# Fitting an antibody to the S1 domain of exoribonuclease 2

How do you grip a surface where charges, polar groups and small greasy patches sit side by side? Burying hydrocarbon is usually favourable, but a polar group stripped of water needs a new partner. That is the problem at this site on the S1 motif domain of Vibrio vulnificus exoribonuclease 2.

Target sequence: QTLFTGEIFDINRAGMRIRLLENGAAAFIPGSLIIDNKERIECNGDLGTVSIDKEVVYKLGDVLEVVLADVNQENRSLVAKPT

Starting antibody Fv: VH: EVQLQESGPSLVKPSQTLSLTCSVTGDSITSDYWSWIRKFPGNKLEYMGYISKKGLTYYHPSLKSRISITRDTSKNQYYLQLNSVTTEDTATYYCARYLLDYWGQGTSVTVSS VL: DIVLTQSPATLSVTPGDSVSLSCRASQSVFMTLHWYQQKSHESPRLLIKYIFFRVSGIPSRFSGSGSGTDFTLSINSVETEDFGMYFCQQEVLNDVTFGGGTKLEIK

This is the structural model for those sequences.
């Protein structure tokens, strides 16, 4: 598994979008791939935050390590998940 | 290759507890999330809940008062218990991996007196 | 819950026809929209994940498109083995729901 570094540039109810620093590509991190139990997670687009059990764990501009989960070359779309 | 197989009774009486087992081969149940889904007569699918890599559970709100998902990692199995069943719980029950990319064959359960 | 409305409920076609199946969400599901096929007496089979990511082993005649609230599964030149039920599914966090299905049947 190749590690990438992503900077969060968008947060919505379904998860986060990151820019990969290594190549400039955008990837989507679904909320379901962020935490072991989705009931404990809140992705708040108005605040630009992701919280687990009411504690903010990610916010716009944060940098995190990810691996790619899915790649679509035709649409240049990527799905990633935190390590 | 991941394979899932449901087992349990095909007939359950109203007010009893429905208990099903999913046996998983080809992957450790601690490596992923594992789900239960059911399909009602008339082709309506309902997501029931999951058990996570760490054994934490999520349940659909409509079922939360009567559902339990547990596991036995030594047997590589996870379980569904649904309490106080009625005829409206008659369905085909499936176990499936988290991304719903691998499904068991399904087991038909009828709730009837 | 986020409601997924599939249309049409039934689509009757001849093998070789090209078809489009619609899934509309009551609110945005972003990229978290997936498509399944279920033939009689079989388990659902994942065809496409995250709108347009075809699963390995799925024929190239299947494709997905759309965004936000409006999604389409396209089948270019329907084969006889394609007849059956098709479901869309979304997973915005803790709100996992399925559409009501489209039955693809031989005319």
């Amino acid at each position: 598994q190749t590690l990438f570094t992503g900077e969060i540039f968008d947060i919505n109810r379904a998860g986060m979008r990151i820019r990969l620093l290594e190549n400039g590509a955008a990837a989507f991190i679904p909320g379901s791939l962020i935490i072991d139990n989705k009931e404990r997670i809140e992705c708040n687009g108005d605040l630009g935050t992701v919280s687990i059990d009411k504690e903010v764990v990610y916010k716009l501009g944060d940098v995190l390590e990810v691996v790619l989960a899915d790649v679509n070359q035709e649409n240049r779309s990527l799905v990633a998940k935190p390590t | 290759e991941v394979q899932l197989q449901e087992s349990g009774p095909s007939l359950v009486k109203p007010s009893q507890t429905l208990s099903l087992t999913c046996s998983v081969t080809g992957d450790s149940i601690t490596s992923d999330y594992w789900s239960w889904i059911r399909k009602f007569p008339g082709n309506k699918l309902e997501y029931m809940g999951y058990i996570s890599k760490k054994g934490l559970t999520y349940y659909h709100p409509s079922l939360k008062s009567r559902i339990s998902i547990t596991r036995d990692t030594s047997k590589n199995q996870y379980y569904l218990q649904l309490n106080s069943v009625t005829t409206e719980d008659t369905a085909t029950y499936y176990c499936a991996r988290y991304l719903l990319d691998y499904w068991g064959q399904g087991t038909s359960v009828t709730v009837s007196s | 819950d986020i409601v997924l409305t599939q249309s049409p409920a039934t689509l009757s076609v001849t093998p070789g026809d090209s078809v489009s199946l619609s899934c509309r969400a009551s609110q945005s599901v972003f990229m978290t929209l997936h498509w399944y096929q279920q033939k009689s007496h079989e388990s659902p089979r994942l065809l496409i994940k995250y709108i347009f990511f075809r699963v390995s082993g799925i024929p190239s005649r299947f494709s997905g498109s759309g965004s936000g609230t409006d999604f389409t599964l396209s089948i270019n030149s329907v084969e006889t083995e394609d007849f059956g039920m098709y479901f869309c599914q979304q997973e915005v966090l803790n709100d996992v729901t399925f559409g009501g299905g489209t039955k693809l049947e031989i005319k």

Every complex here is a computed model, and every binding outcome is a prediction rather than a measurement. Residues are numbered sequentially along each chain. Each variant is built on and compared with the current lead, initially the starting design.

## 1. Heavy-chain Tyr50 and Tyr58, light-chain Phe30

Would aspartate in place of heavy-chain Tyr50, phenylalanine in place of heavy-chain Tyr58 and valine in place of light-chain Phe30 make binding worse or better?

Prediction: Far worse.

In the lead, Tyr50 hydrogen-bonds to the backbone of target Lys38, Tyr58 grazes target Glu39, and Phe30 covers target Asn12, Arg13 and Ala14. The variant has no reliable modelled pose. Losing two contacting rings is a plausible cause, but no change is isolated.

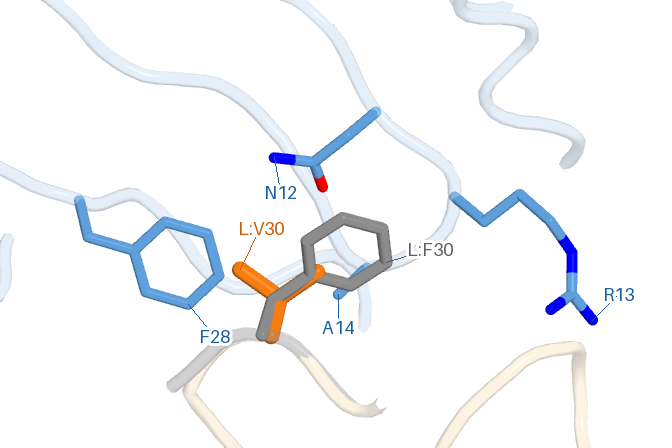
Valine in place of light-chain Phe30, overlaid on the lead's pose, with the old side chain gray, the new one orange and target Asn12, Arg13, Ala14 and Phe28 blue. In every panel, a dashed line is a polar contact in that particular model; the text follows the consensus of the predictions, so the two can differ.

## 2. Heavy-chain Tyr98

Would you expect glutamine in place of heavy-chain Tyr98 to destabilise the complex?

Prediction: No, stability likely stays about the same.

This CDR-H3 tyrosine hydrogen-bonds to target Ser32 and rests against it and Leu33. Glutamine only brushes Leu33, which suggests those contacts contribute little overall. The lead keeps tyrosine.

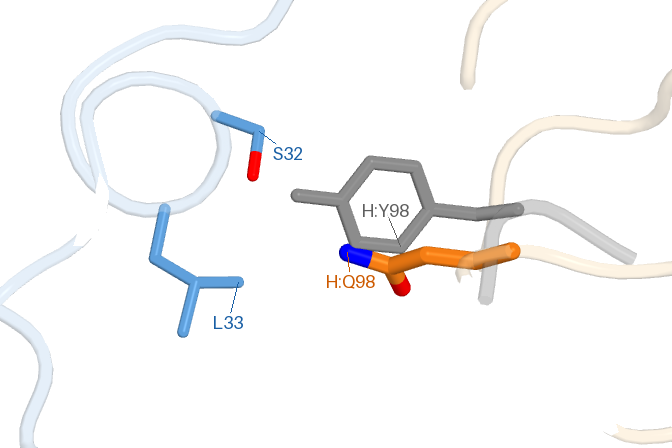
Glutamine in place of heavy-chain Tyr98, beside target Ser32 and Leu33.

## 3. Heavy-chain Tyr33, light-chain Phe30 and Phe52

Is affinity gained or lost with lysine in place of heavy-chain Tyr33, arginine in place of light-chain Phe30 and glycine in place of light-chain Phe52?

Prediction: Much affinity is lost.

Three rings disappear, from beside target Asp36, Arg13 and Asn75 respectively. Disturbing three parts of the interface may be too much, but without a dependable pose, the new side chains cannot be judged individually.

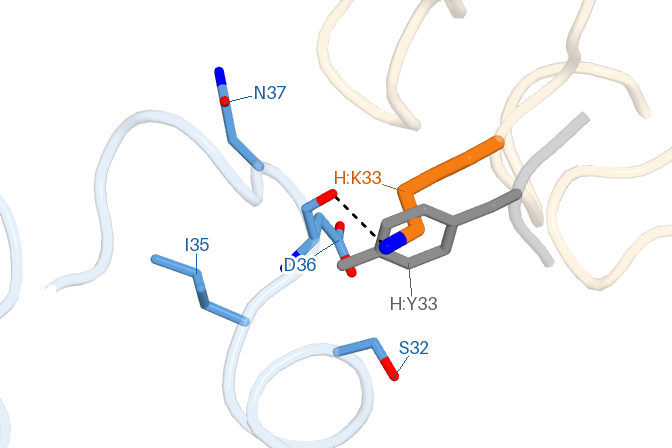
Lysine in place of heavy-chain Tyr33, near target Ser32, Ile35 and Asp36.

## 4. Heavy-chain Tyr50

Does the variant with arginine in place of heavy-chain Tyr50 outperform the current lead?

Prediction: No, it underperforms badly.

Tyrosine lies against target Lys38 and hydrogen-bonds to its backbone. With arginine, no convincing bound arrangement emerges. A flexible, positive side chain is probably a poor substitute for a neutral ring next to a lysine.

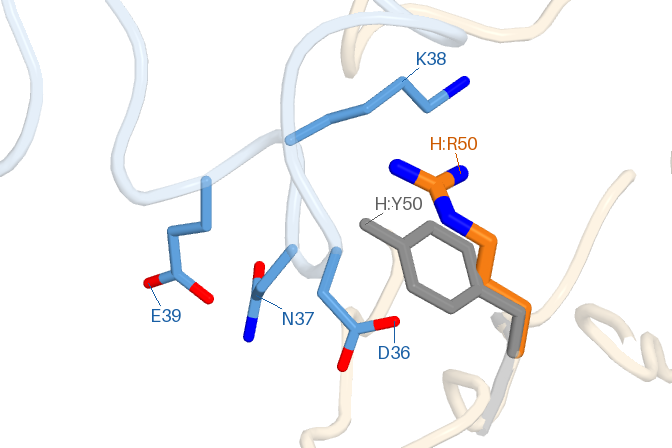
Arginine in place of heavy-chain Tyr50, overlaid on the lead's pose near target Asn37, Lys38 and Glu39.

## 5. Heavy-chain Ser52 and Tyr98, light-chain Phe53

Could aspartate in place of heavy-chain Ser52, phenylalanine in place of heavy-chain Tyr98 and valine in place of light-chain Phe53 weaken the interaction?

Prediction: Yes, it likely weakens greatly.

The new pose is uncertain, but the old contacts suggest two hazards. Ser52 hydrogen-bonds to target Asp36, which could repel another aspartate. Phe53 spans target Asp70, Val71, Asn72, Ser77 and Val79, probably more than valine can cover. The Tyr98 change also removes a hydroxyl beside target Ser32.

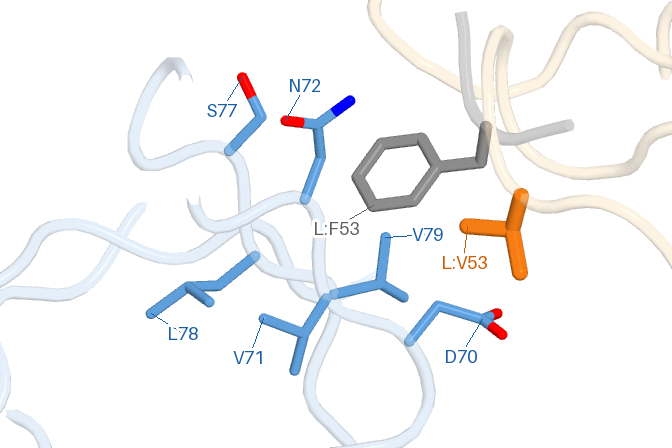
Valine in place of light-chain Phe53, near target Asp70, Val71 and Val79.

## 6. Heavy-chain Tyr33

Can you tell whether alanine in place of heavy-chain Tyr33 damages the interface?

Prediction: It likely benefits binding, and this becomes the current lead.

Tyrosine hydrogen-bonds to the backbone of target Ile35 and Asp36, whereas alanine makes no lasting contact. Heavy-chain Ser52 and Tyr98 also lose hydrogen bonds, while heavy-chain Leu99 gains contact with target Leu33. These contacts do not readily explain the gain, though the ring may have been crowding the site.

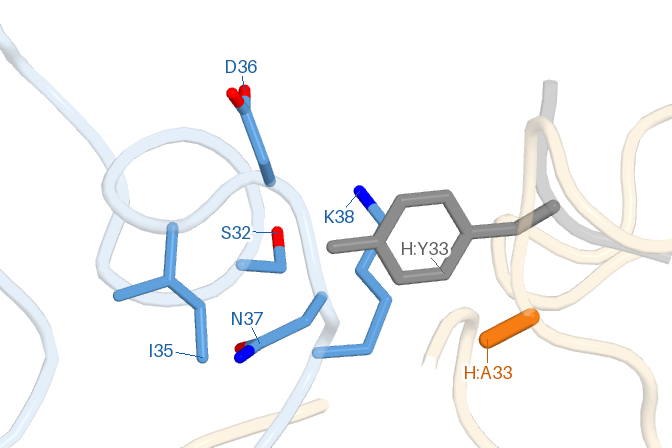
Alanine in place of heavy-chain Tyr33, near target Ser32, Ile35 and Asp36.

## 7. Heavy-chain Tyr50

Hypothetically, would tryptophan in place of heavy-chain Tyr50 make binding worse or better?

Prediction: Worse.

Tryptophan touches target Asn37, Lys38 and Glu39 but gives up tyrosine's hydrogen bond to the Lys38 backbone. On this polar stretch, a well-placed hydroxyl seems worth more than a broader ring.

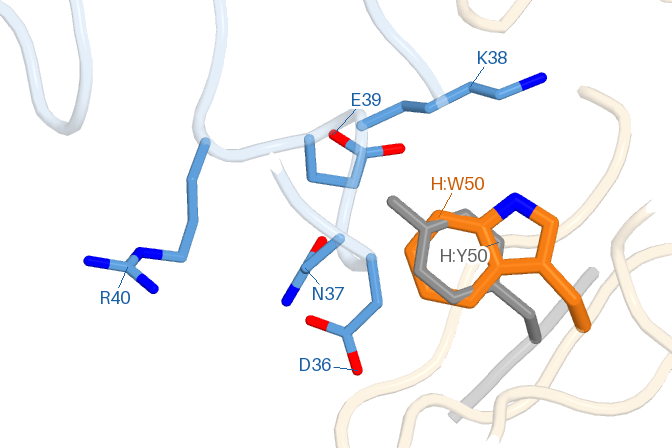
Tryptophan in place of heavy-chain Tyr50, beside target Asn37, Lys38 and Glu39.

## 8. Light-chain Tyr50, Phe52 and Phe53

Would you expect serine, arginine and valine in place of light-chain Tyr50, Phe52 and Phe53, respectively, to destabilise the complex?

Prediction: Yes, it is likely severely destabilised.

These CDR-L2 rings cover a surface that includes target Pro30, Val71, Asn75 and Val79. Replacing them all leaves no trustworthy pose, plausibly because so much close packing is removed.

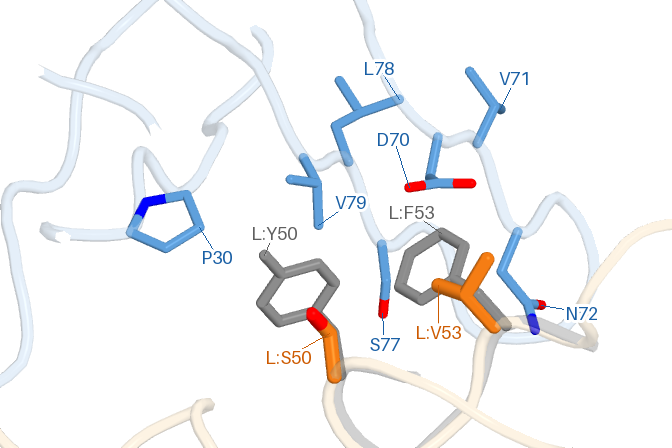
Serine and valine in place of light-chain Tyr50 and Phe53, overlaid on the lead's pose near target Pro30, Val71 and Val79.

## 9. Light-chain Tyr50

Does the antibody gain or lose affinity with alanine in place of light-chain Tyr50?

Prediction: It loses a great deal.

Tyrosine sits against target Pro30 and Val79, both nonpolar. A methyl group probably cannot bridge them, and this change alone leaves the model without a well-defined complex.

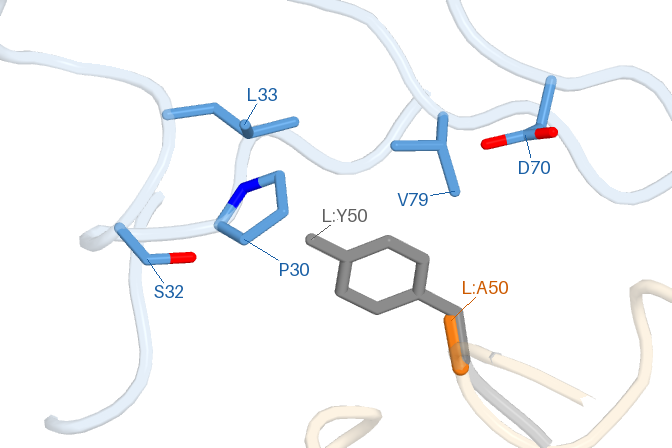
Alanine in place of light-chain Tyr50, overlaid on the lead's pose near target Pro30 and Val79.

## 10. Heavy-chain Asp32 and Tyr98, light-chain Phe53

Does a variant with serine in place of heavy-chain Asp32, proline in place of heavy-chain Tyr98 and tyrosine in place of light-chain Phe53 outperform the current lead?

Prediction: No, it underperforms.

Heavy-chain position 32 makes no persistent contact either way, and proline gives up contact with target Ser32 and Lys38. The new tyrosine hydrogen-bonds to the backbone of target Ser77 but leaves Leu78 and Val79. Either loss of packing could contribute.

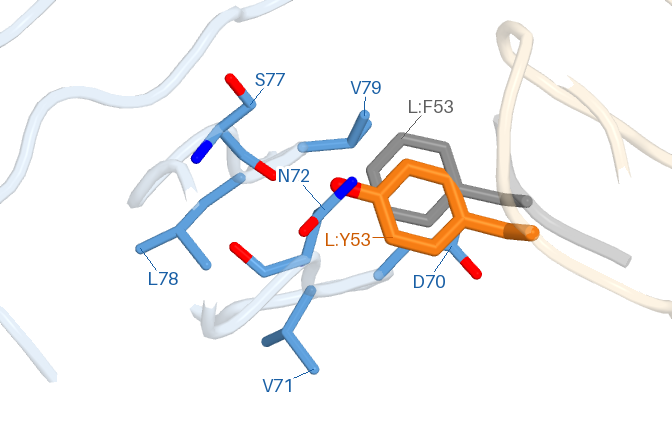
Tyrosine in place of light-chain Phe53, near target Ser77, Leu78 and Val79.

## 11. Light-chain Phe30

Could histidine in place of light-chain Phe30 weaken the interaction?

Prediction: Unlikely; it should stay similar.

Histidine keeps contact with target Asn12 and Ala14, though not Arg13. A smaller, more polar ring appears adequate here, but the lead keeps phenylalanine.

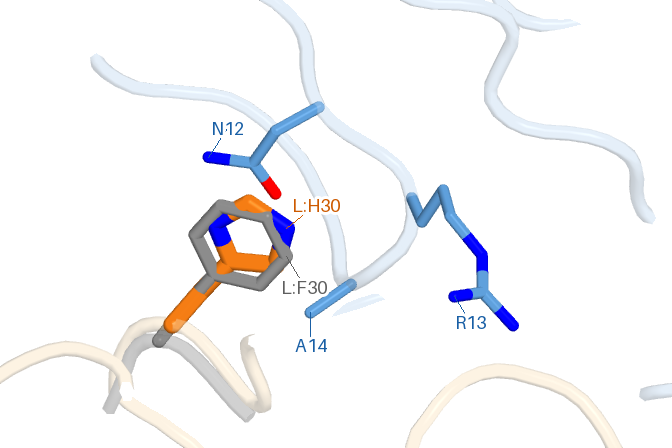
Histidine in place of light-chain Phe30, beside target Asn12, Arg13 and Ala14.

## 12. Light-chain Phe53

Does tyrosine in place of light-chain Phe53, on its own, damage the interface?

Prediction: Yes, binding likely suffers.

The ring still meets target Asp70, Val71 and Asn72 but no longer lies against Ser77, Leu78 and Val79. Light-chain Leu93 also loses touch with target Cys43. The added hydroxyl probably shifts the ring off a partly hydrophobic seat.

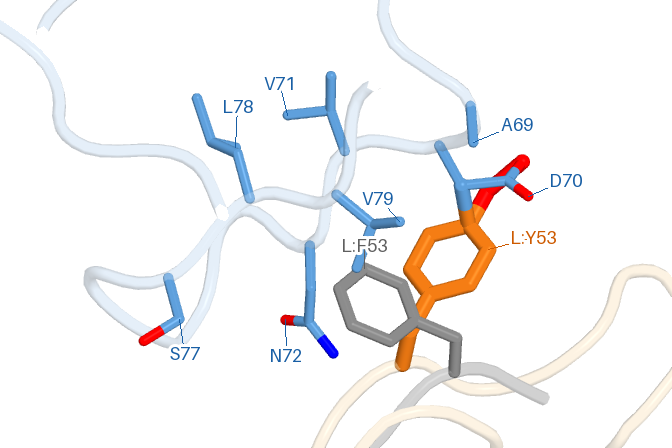
Tyrosine in place of light-chain Phe53, near target Asp70, Val71, Asn72 and Val79.

## 13. Light-chain Thr32, Phe52 and Val92

Would asparagine in place of light-chain Phe52, with alanines in place of light-chain Thr32 and Val92, make binding worse or better?

Prediction: Far better, and all three changes enter the current lead.

Asparagine keeps the backbone hydrogen bond to target Asn72 and adds side-chain bonds to Asn72 and Ser77. The alanines preserve contact with target Phe28 and Arg13, respectively. Light-chain Phe30 trades target Arg13 for Asp10 and Ile11, and the backbone of light-chain Ser28 bonds to target Asn12. Matching an amide to polar neighbours is an attractive explanation, although the smaller alanines may also help the loops settle.

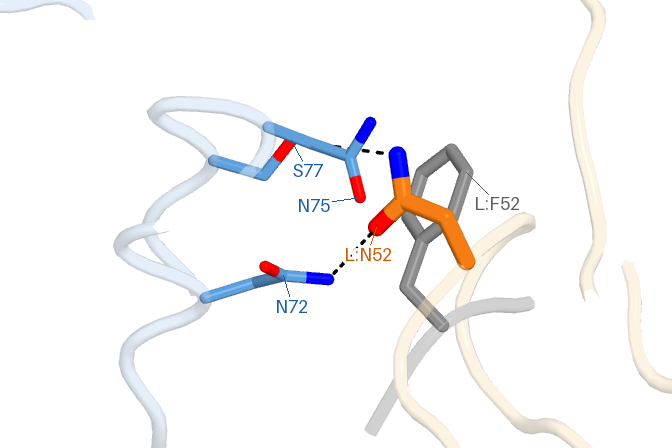
Asparagine in place of light-chain Phe52, beside target Asn72, Asn75 and Ser77.

## 14. Heavy-chain Tyr98 and Leu99, light-chain Ser28

Would you expect histidine in place of heavy-chain Tyr98, proline in place of heavy-chain Leu99 and lysine in place of light-chain Ser28 to destabilise the complex?

Prediction: Yes, likely by a wide margin.

Tyr98 rests on target Ser32 and Lys38, while histidine only skims Ser32. Proline loses leucine's faint contact there, and the backbone bond from light-chain position 28 moves from target Asn12 to Arg13. Proline may distort CDR-H3, or lysine may be repelled by target Arg13; the effects cannot be separated.

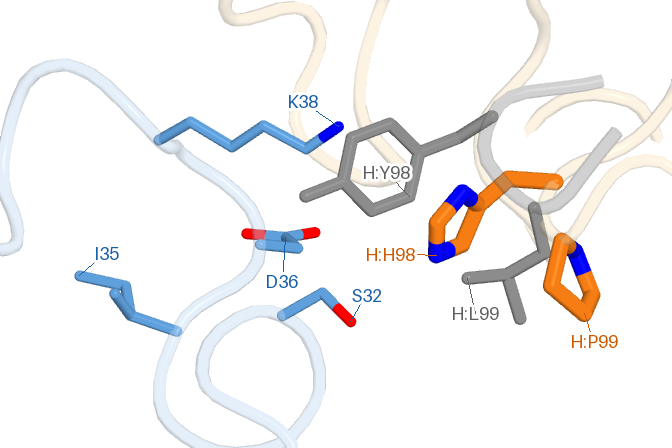
Histidine and proline in place of heavy-chain Tyr98 and Leu99, near target Ser32 and Lys38.

## 15. Light-chain Ala32, Asn52 and Asn94

Is affinity gained or lost with leucine, glycine and tryptophan in place of light-chain Ala32, Asn52 and Asn94, respectively?

Prediction: Affinity falls sharply.

Glycine cannot make asparagine's side-chain bonds to target Asn72 and Ser77. Leucine adds bulk beside target Phe28, and tryptophan replaces a hydrogen-bond partner of the target Lys38 backbone. Crowding and lost bonds are both plausible, but there is no credible pose to check.

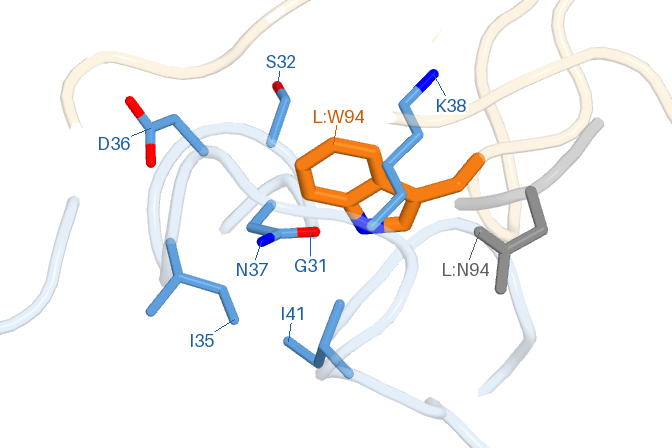
Tryptophan in place of light-chain Asn94, overlaid on the lead's pose near target Asn37, Lys38 and Ile41.

## 16. Heavy-chain Ala33 and Tyr98, light-chain Asn94

Does a variant with lysine in place of heavy-chain Ala33, phenylalanine in place of heavy-chain Tyr98 and aspartate in place of light-chain Asn94 outperform the current lead?

Prediction: Yes, it outperforms, and all three changes are kept.

Where alanine hardly reaches target Asp36, lysine hydrogen-bonds to the backbone of Ser32, Ile35 and Asp36. Aspartate trades contact with target Lys38 for a salt bridge to Arg13, and phenylalanine stays against target Ser32. Better polar pairing probably helps, though no single change can take the credit. The same lysine appears in variant 3, so its setting seems to matter.

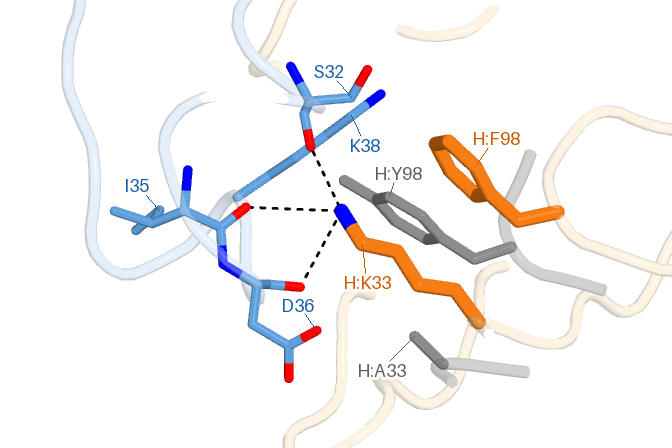
Lysine and phenylalanine in place of heavy-chain Ala33 and Tyr98, near target Ser32, Ile35 and Asp36.

## 17. Heavy-chain Lys33 and Ser52, light-chain Val29

Could serine in place of heavy-chain Lys33, aspartate in place of heavy-chain Ser52 and serine in place of light-chain Val29 weaken the interaction?

Prediction: Yes, it likely weakens greatly.

Heavy-chain Ser33 bonds to target Asp36 but lacks lysine's bonds to the target backbone. The new aspartate bonds to target Asn37, yet puts a negative charge close to Asp36. Light-chain position 29 makes only glancing contact either way. Repulsion is a likely contributor, consistent with variant 5, though neither variant isolates it.

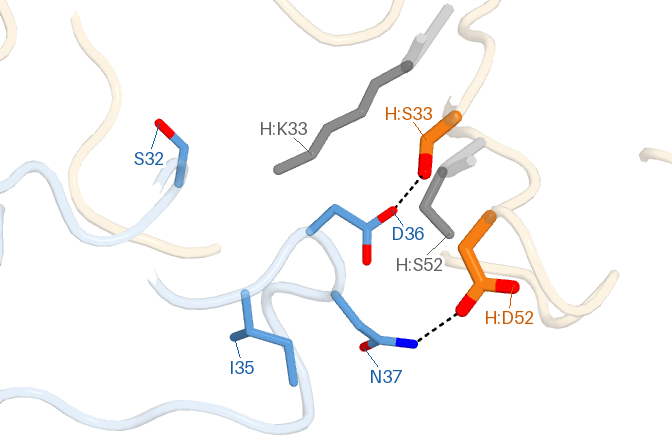
Serine and aspartate in place of heavy-chain Lys33 and Ser52, near target Asp36 and Asn37.

## What this target wants from a binder

The best design is variant 16, which also carries the changes from variants 6 and 13 except the alanine that lysine replaces. It is predicted to bind far better than the starting antibody, with a confidently modelled interface.

Final sequence: VH: EVQLQESGPSLVKPSQTLSLTCSVTGDSITSDKWSWIRKFPGNKLEYMGYISKKGLTYYHPSLKSRISITRDTSKNQYYLQLNSVTTEDTATYYCARFLLDYWGQGTSVTVSS VL: DIVLTQSPATLSVTPGDSVSLSCRASQSVFMALHWYQQKSHESPRLLIKYINFRVSGIPSRFSGSGSGTDFTLSINSVETEDFGMYFCQQEALDDVTFGGGTKLEIK

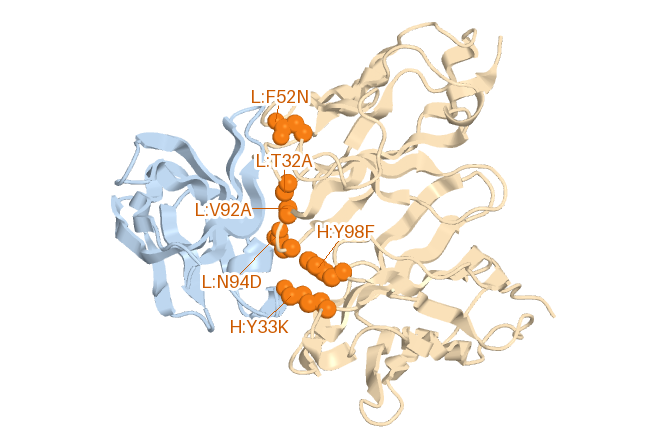
The final complex, with the target pale blue, the antibody pale orange and side chains that differ from the start as orange spheres.

The predictions most clearly favor three rings, each tested alone: light-chain Tyr50 over target Pro30 and Val79, light-chain Phe53 across target Val71, Leu78 and Val79, and heavy-chain Tyr50 bonded to the backbone of target Lys38.

Around them, the predictions favor matched polar groups, though this evidence comes from combined changes. Light-chain Asn52 pairs with target Asn72 and Ser77, light-chain Asp94 with target Arg13, and heavy-chain Lys33 with the target backbone around Asp36. Small side chains appear to suit light-chain positions 32 and 92. There is some latitude at heavy-chain position 98 and light-chain position 30, where earlier leads tolerate glutamine and histidine, respectively.

The predictions argue against trimming light-chain Tyr50, adding a hydroxyl to light-chain Phe53, or putting charge or extra bulk at heavy-chain position 50. More tentatively, they disfavor proline in CDR-H3 and an acidic side chain facing target Asp36.